Q: What is the target, and where does the binder sit on it?

A: It is a BrnT family toxin from Pseudomonadota. The site combines a partly hydrophobic patch of strands with charged loops and helices rich in arginine. All the structures and binding effects discussed here are computed predictions, not measurements.

Q: The target sequence is: MELEYDPNKRDKTLTERGLDFARAVEVFAGHHFTLEDTREEYVESRYITVGTLDGRMIVMVWTPRGEARRIISMRKANDREQARYAHRLG

The starting design, a 90-residue minibinder, is: DIDSEIVKKLSKFSKKEKEEEVKKMLKEFGFEKVKKIFYSALNDDDDPSFEFVGEVNEIVKEIKKTGNIEEGLLKLLEIAIEMQEEYEKQ

Backbone model:
Amino acid sequence: MELEYDPNKRDKTLTERGLDFARAVEVFAGHHFTLEDTREEYVESRYITVGTLDGRMIVMVWTPRGEARRIISMRKANDREQARYAHRLG
Amino acid sequence: DIDSEIVKKLSKFSKKEKEEEVKKMLKEFGFEKVKKIFYSALNDDDDPSFEFVGEVNEIVKEIKKTGNIEEGLLKLLEIAIEMQEEYEKQ
């Protein structure tokens, strides 16, 4: 699986949240679930994936770019999300 | 912001008052703008709440399927109010 991302956004997210976009492949390789974001008619399809990284539940937003996935954001799931969705991740 | 203030104002309305205001907003602004006002009050495009995106997606899908625009927007408003109340508790 190939990844794309804005290098400045990747660096900022790593510095501020301790989460590296480059490690998204690990999240996709583990237990995860995804929904399409259809709140608006986006020019490109947008997806939201909940999975784990280093044992922590995380939420990623991404869009397809050919065979690659462009990572738009990555954050730690909040307490409510963790409580509601932990059972879906095992 | 202005969308958050709108939702907060409407949260104090009775059910009948909410119904009348949604009709007025729909006539004045159209479906897409009213939809965006209600869901964007508490959502960041880059860091959306996974649980609320799922609920918003289902409401939007139901509106497209049934054509019940006013009923769907009222459901969306109630979700936005719940999201706002939950954020205020954090």

Each variant mutates the parent sequence, the best binder design so far. What does F50W do in helix 4?

A: It is predicted to destabilize the complex. The binder's F50 nestles among target F33, L35, I48, V50 and Y85, whereas the tryptophan variant has no reliable pose. The double ring may be too bulky for this patch.

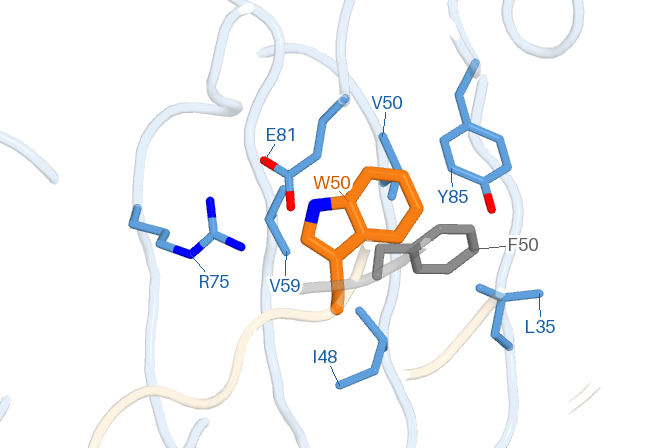
F50W near target L35, I48, V50 and Y85, with the old side chain gray, the new one orange and target residues blue. Only one of the repeated predictions is pictured each time, with dashes for its possible hydrogen bonds; the text follows the consensus of the predictions, so the two can differ.

Q: What about D47H, in the loop before helix 4?

A: That is a large predicted loss. The aspartate forms a salt bridge with target R17, hydrogen-bonds to S73 and rests against R75. Histidine gives no dependable pose, perhaps because it removes the negative charge and adds bulk in a tight spot.

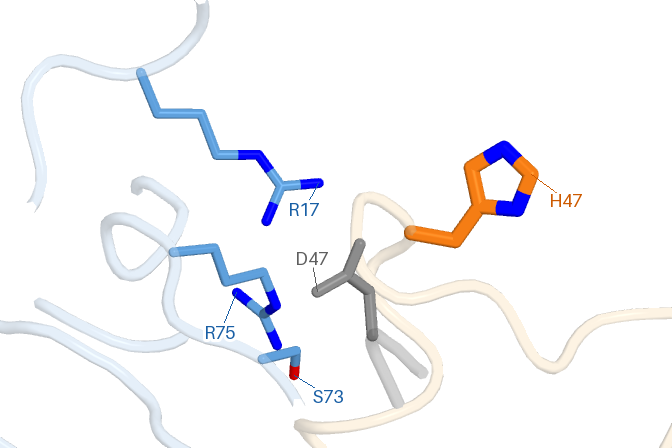
D47H, laid onto the earlier design's pose, with target R17, S73 and R75.

Q: And V56T with E58K, both in helix 4?

A: The pair is predicted to stabilize the complex and becomes the parent sequence. Threonine leans on target R39 just as valine did, and binder position 58 makes no lasting contact either way. The contacts don't explain the gain, and neither mutation can be credited alone.

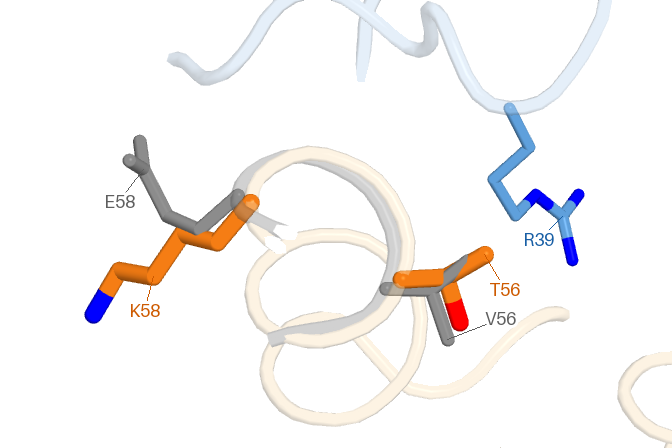
V56T and E58K, with target R39.

Q: How does the loop mutation D45L fare?

A: It is a much poorer predicted binder. D45 hydrogen-bonds through its backbone to target R46, and with leucine no pose is trustworthy. Leucine has the same backbone, so the cause may be indirect: a small polar side chain could help shape the loop.

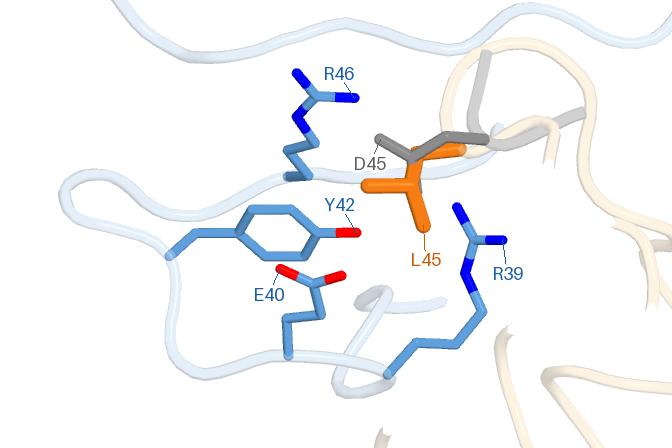
D45L with target R39, E40, Y42 and R46.

Q: What happens with K36N, in helix 3?

A: It is predicted to destabilize the complex severely. The lysine pairs with target E40, and the variant has no well-defined placement. Short, neutral asparagine cannot make that salt bridge, suggesting that E40 needs a positive partner nearby.

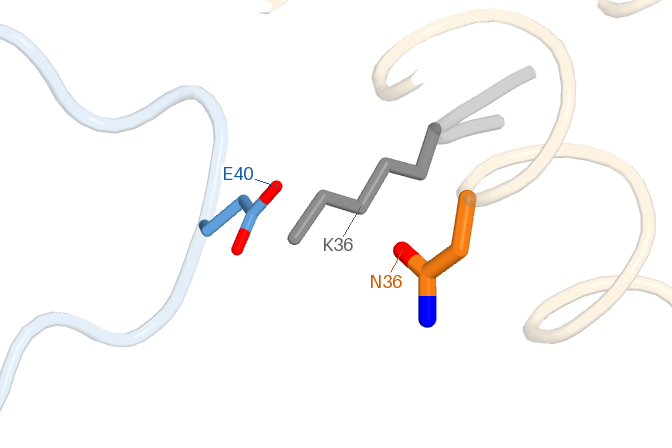
K36N with target E40.

Q: What of D47E together with I59V, in helix 4?

A: The predicted loss is large, and the pose becomes uncertain. The binder's I59 has no regular target contact, while D47 engages target R17, S73 and R75. Glutamate keeps the charge but may reach too far, though I59V could also contribute.

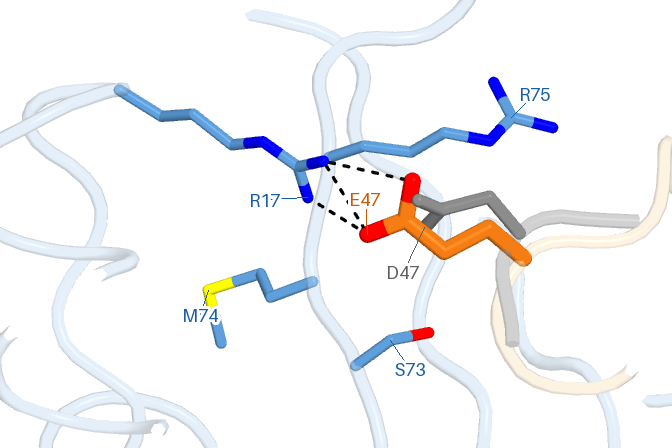
D47E with target R17, S73, M74 and R75.

Q: Suppose N43D, F50Y, M83H and Q90H come together?

A: This is a better predicted binder, and all four pass into the parent sequence. Tyrosine keeps phenylalanine's packing on target F33, L35, I48, V50 and Y85 while adding a hydroxyl. In helix 5, histidine only grazes target R80, where methionine lay against it. The loop residue at 43 stays clear of the target, and 90 loses its faint contacts.

Elsewhere, the salt bridge to target E40 passes from binder K36 to K35, and binder E32 comes close to that like charge. No single mutation stands out as the cause.

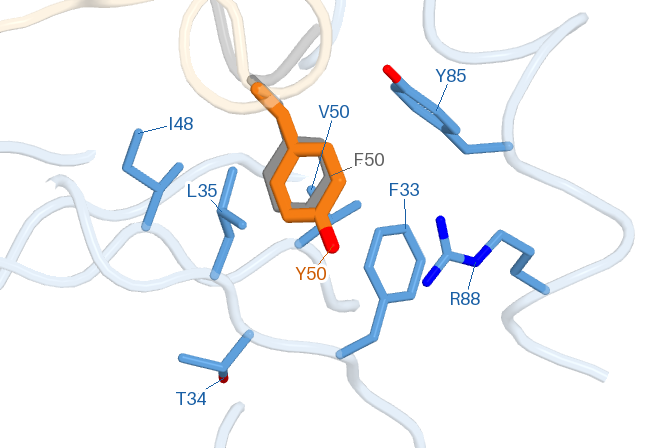
F50Y with target F33, T34, L35, I48, V50, Y85 and R88.

Q: How about E32L, Y39W, Y50Q and E51A?

A: Together they give a heavy predicted loss, with no credible pose. E32L removes a possible repulsion, but the others disturb useful contacts. Binder Y39 packs on target R39 and hydrogen-bonds to E40, binder Y50 covers the hydrophobic patch, and binder E51 bridges target R80 and R84. Losing the ring at 50 and the charge at 51 plausibly hurts, but the effects cannot be separated.

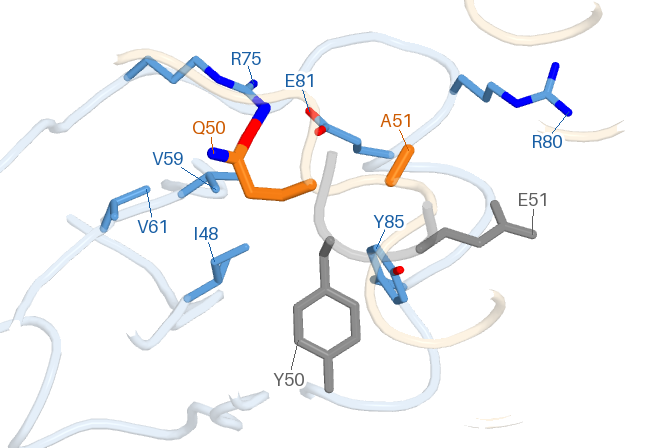
Y50Q and E51A with target I48, R80, E81 and Y85.

Q: What does K35A do in helix 3?

A: It is predicted to destabilize the complex sharply. The lysine hydrogen-bonds to the backbone of target R39 and forms a salt bridge with E40, while alanine reaches neither. Binder K36 resumes pairing with E40 and binder Y39 gains a backbone hydrogen bond to R39, yet these apparently cannot replace K35's hold on the target loop.

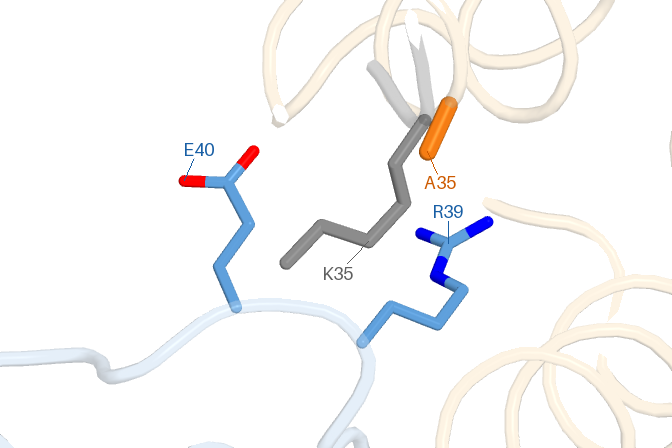
K35A with target R39 and E40.

Q: And F29N, in helix 2, with Y50F?

A: That makes a poorer predicted binder. Phenylalanine retains all of tyrosine's packing and also touches target T34, and binder position 29 stays off the interface, so the contacts offer no explanation. The missing hydroxyl may matter, or polar N29 may unsettle the binder's fold.

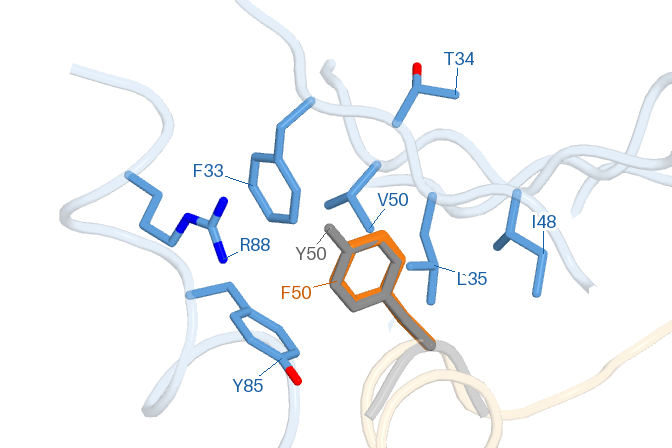
Y50F with target F33, T34, L35, I48, V50, Y85 and R88.

Q: What if Y50F comes with D43V, T56V and H83M?

A: A large predicted loss follows, and the binder has no settled pose. In the parent sequence, Y50 fills the hydrophobic patch, T56 rests on target R39, H83 brushes target R80 and D43 has no stable contact. Three mutations restore starting residues, which casts suspicion on the new valine in the loop, but nothing isolates it.

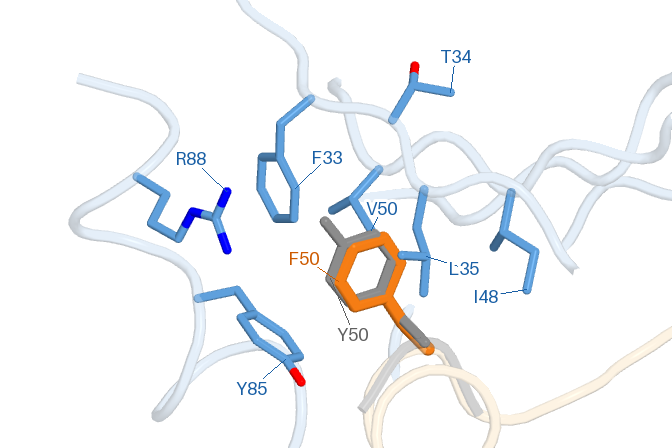
Y50F, from the variant with D43V, T56V and H83M, beside target F33, L35, V50 and Y85.

Q: What does D47P do?

A: It is predicted to stabilize the complex and is carried into the parent sequence. The salt bridge with target R17 and the hydrogen bond to S73 give way to packing against target V59, M60, V61, S73, M74 and R75, plus a backbone hydrogen bond to R75.

The neighbors adjust too. Binder D46 gains a backbone hydrogen bond to target R17 and holds S73 by its side chain instead of its backbone, while binder D45 releases target R46 and binder P48 leaves target V61. Proline's compact ring probably fits the strand surface and stiffens the loop, with D46 taking over the polar work.

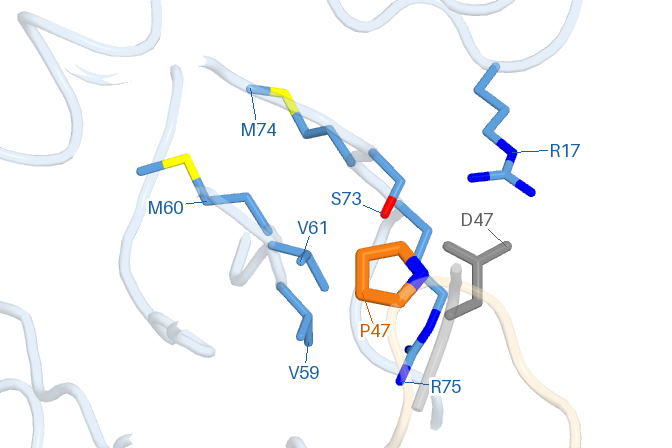
D47P with target R17, V59, M60, V61, S73, M74 and R75.

Q: What comes of Y39H, P47Y, Y50T and V53W?

A: The result is a far poorer predicted binder, and its pose shifts. H39 still touches target R39 but loses E40. Y47 keeps only R75 of proline's packing partners and hydrogen-bonds to target N78. T50 gives up target F33, T34, L35 and V50, along with a hydrogen bond that tyrosine now makes to R88, and sits by V59, E81 and Y85. In helix 4, W53 trades target R39 for E36 and R46.

Binder K35 also loses its hold, though binder D45 finds new contacts. The combined changes in size probably spoil the fit.

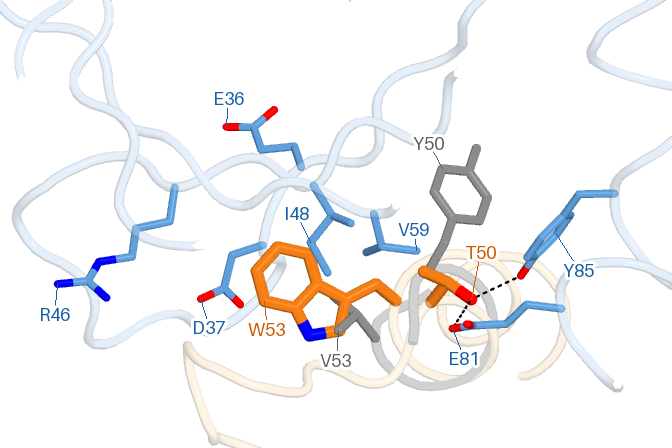
Y50T and V53W with target E36, D37, R46, I48, V59, E81 and Y85.

Q: And D45N, P47D, F52Q and E86A?

A: They amount to a predicted loss. Aspartate at 47 recovers its bonds to target R17 and S73 but surrenders proline's broad packing, and N45 makes a backbone hydrogen bond to target R46. Target R80 loses both the ring of binder F52, in helix 4, and the salt bridge from binder E86, in helix 5. The effect at 47 agrees with the single D47P comparison, and the weaker hold on R80 may add to it.

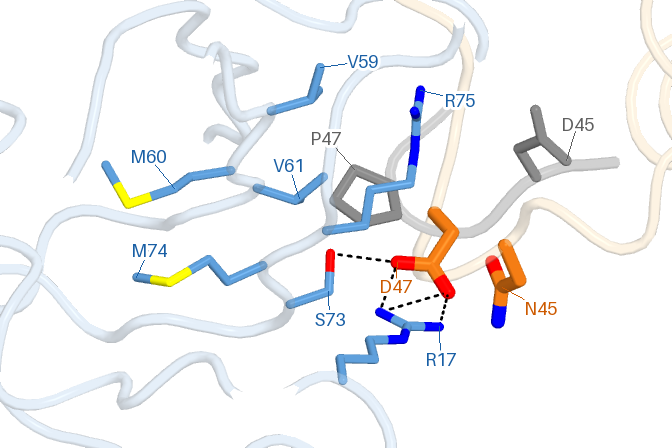
P47D and D45N with target R17, V59, V61, S73 and R75.

Q: How does P47N fare with V60L, in helix 4?

A: The pair is predicted to destabilize the complex greatly. Asparagine packs only on target R75, and binder D46 loses its bond to target R17 and its side-chain bond to S73. Leucine presses on target R39, which valine hardly reached, but any benefit seems outweighed by the changes in the loop.

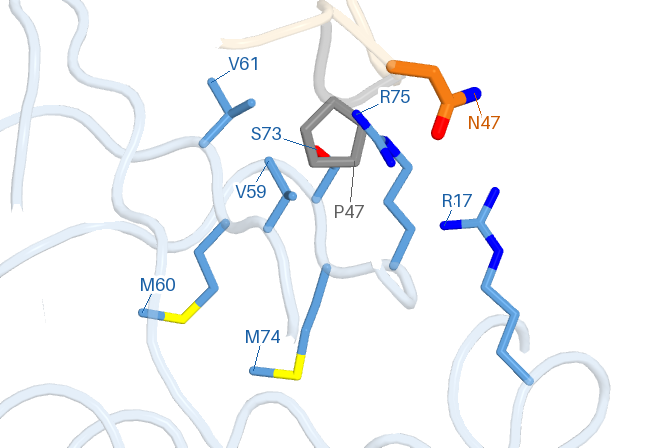
P47N, from the variant with V60L, beside target R17, V59, V61, S73 and R75.

Q: What about P47N with G54E, also in helix 4?

A: Here the predicted loss is steep. Asparagine merely skims target R17 and R75, and binder D46 gives up the same bonds. Glutamate packs on target L35, which glycine scarcely touched, and binder Y50 loses target T34. A charge against that hydrophobic surface may compound the loss of proline.

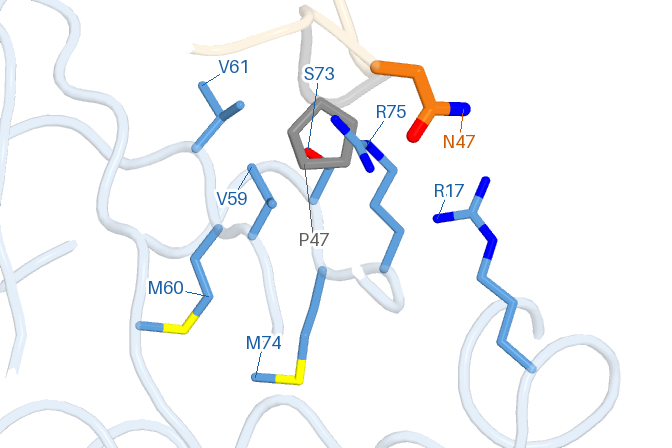
P47N, from the variant with G54E, beside target R17, V59, V61, S73 and R75.

Q: And P47N with E86D?

A: It is a poorer predicted binder, by a smaller margin than those two pairings. Asparagine keeps target S73 and R75, including the backbone hydrogen bond, but misses V59, M60, V61 and M74. The shorter D86 touches target R80 without a salt bridge, while binder D43 gains one with target R39. All three asparagine variants lose proline's broad packing, suggesting a shared cause, though none tests P47N alone.

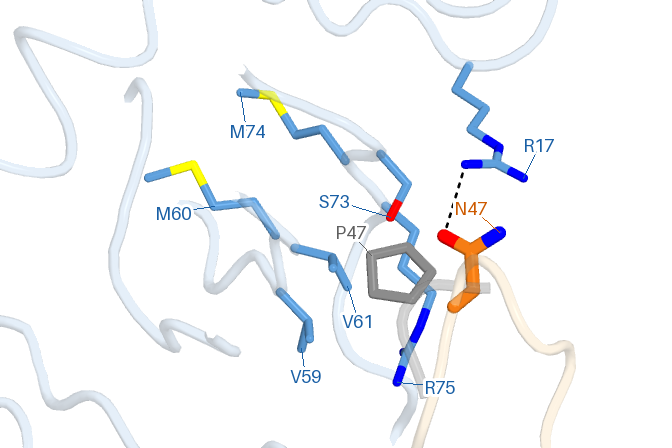
P47N, from the variant with E86D, beside target R17, V59, V61, S73 and R75.

Q: Which design is best overall?

A: The one carrying N43D, D47P, F50Y, V56T, E58K, M83H and Q90H. It is a far better predicted binder than the start, with a confidently modelled interface. Its sequence is: DIDSEIVKKLSKFSKKEKEEEVKKMLKEFGFEKVKKIFYSALDDDDPPSYEFVGETNKIVKEIKKTGNIEEGLLKLLEIAIEHQEEYEKH

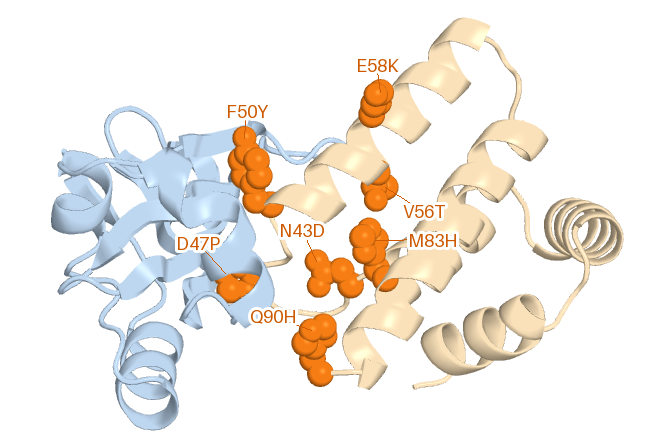
The final complex, with the target pale blue, the binder pale orange and side chains that differ from the start as orange spheres.

Q: What does this target want from a binder?

A: The predictions favor proline at binder position 47, against the target strands around V59 and M74, with D46 beside it serving target K9, R17 and S73. They favor a single aromatic ring at 50, tyrosine in the best design, over target F33, L35 and Y85, with a modest hydrophobic residue at 53.

Around that center, they favor complementary polar groups. Binder K35 and Y39 hold target R39 and E40, and binder N57 hydrogen-bonds along the same loop, although it is never varied. Binder E51 pairs with target R80 and R84, while binder F52, H83 and E86 also engage R80.

The predictions argue against removing the lysines at 35 and 36, putting leucine at 45 or enlarging 50 to tryptophan. At 47, they disfavor histidine and, less certainly because other mutations accompany them, glutamate, tyrosine and asparagine.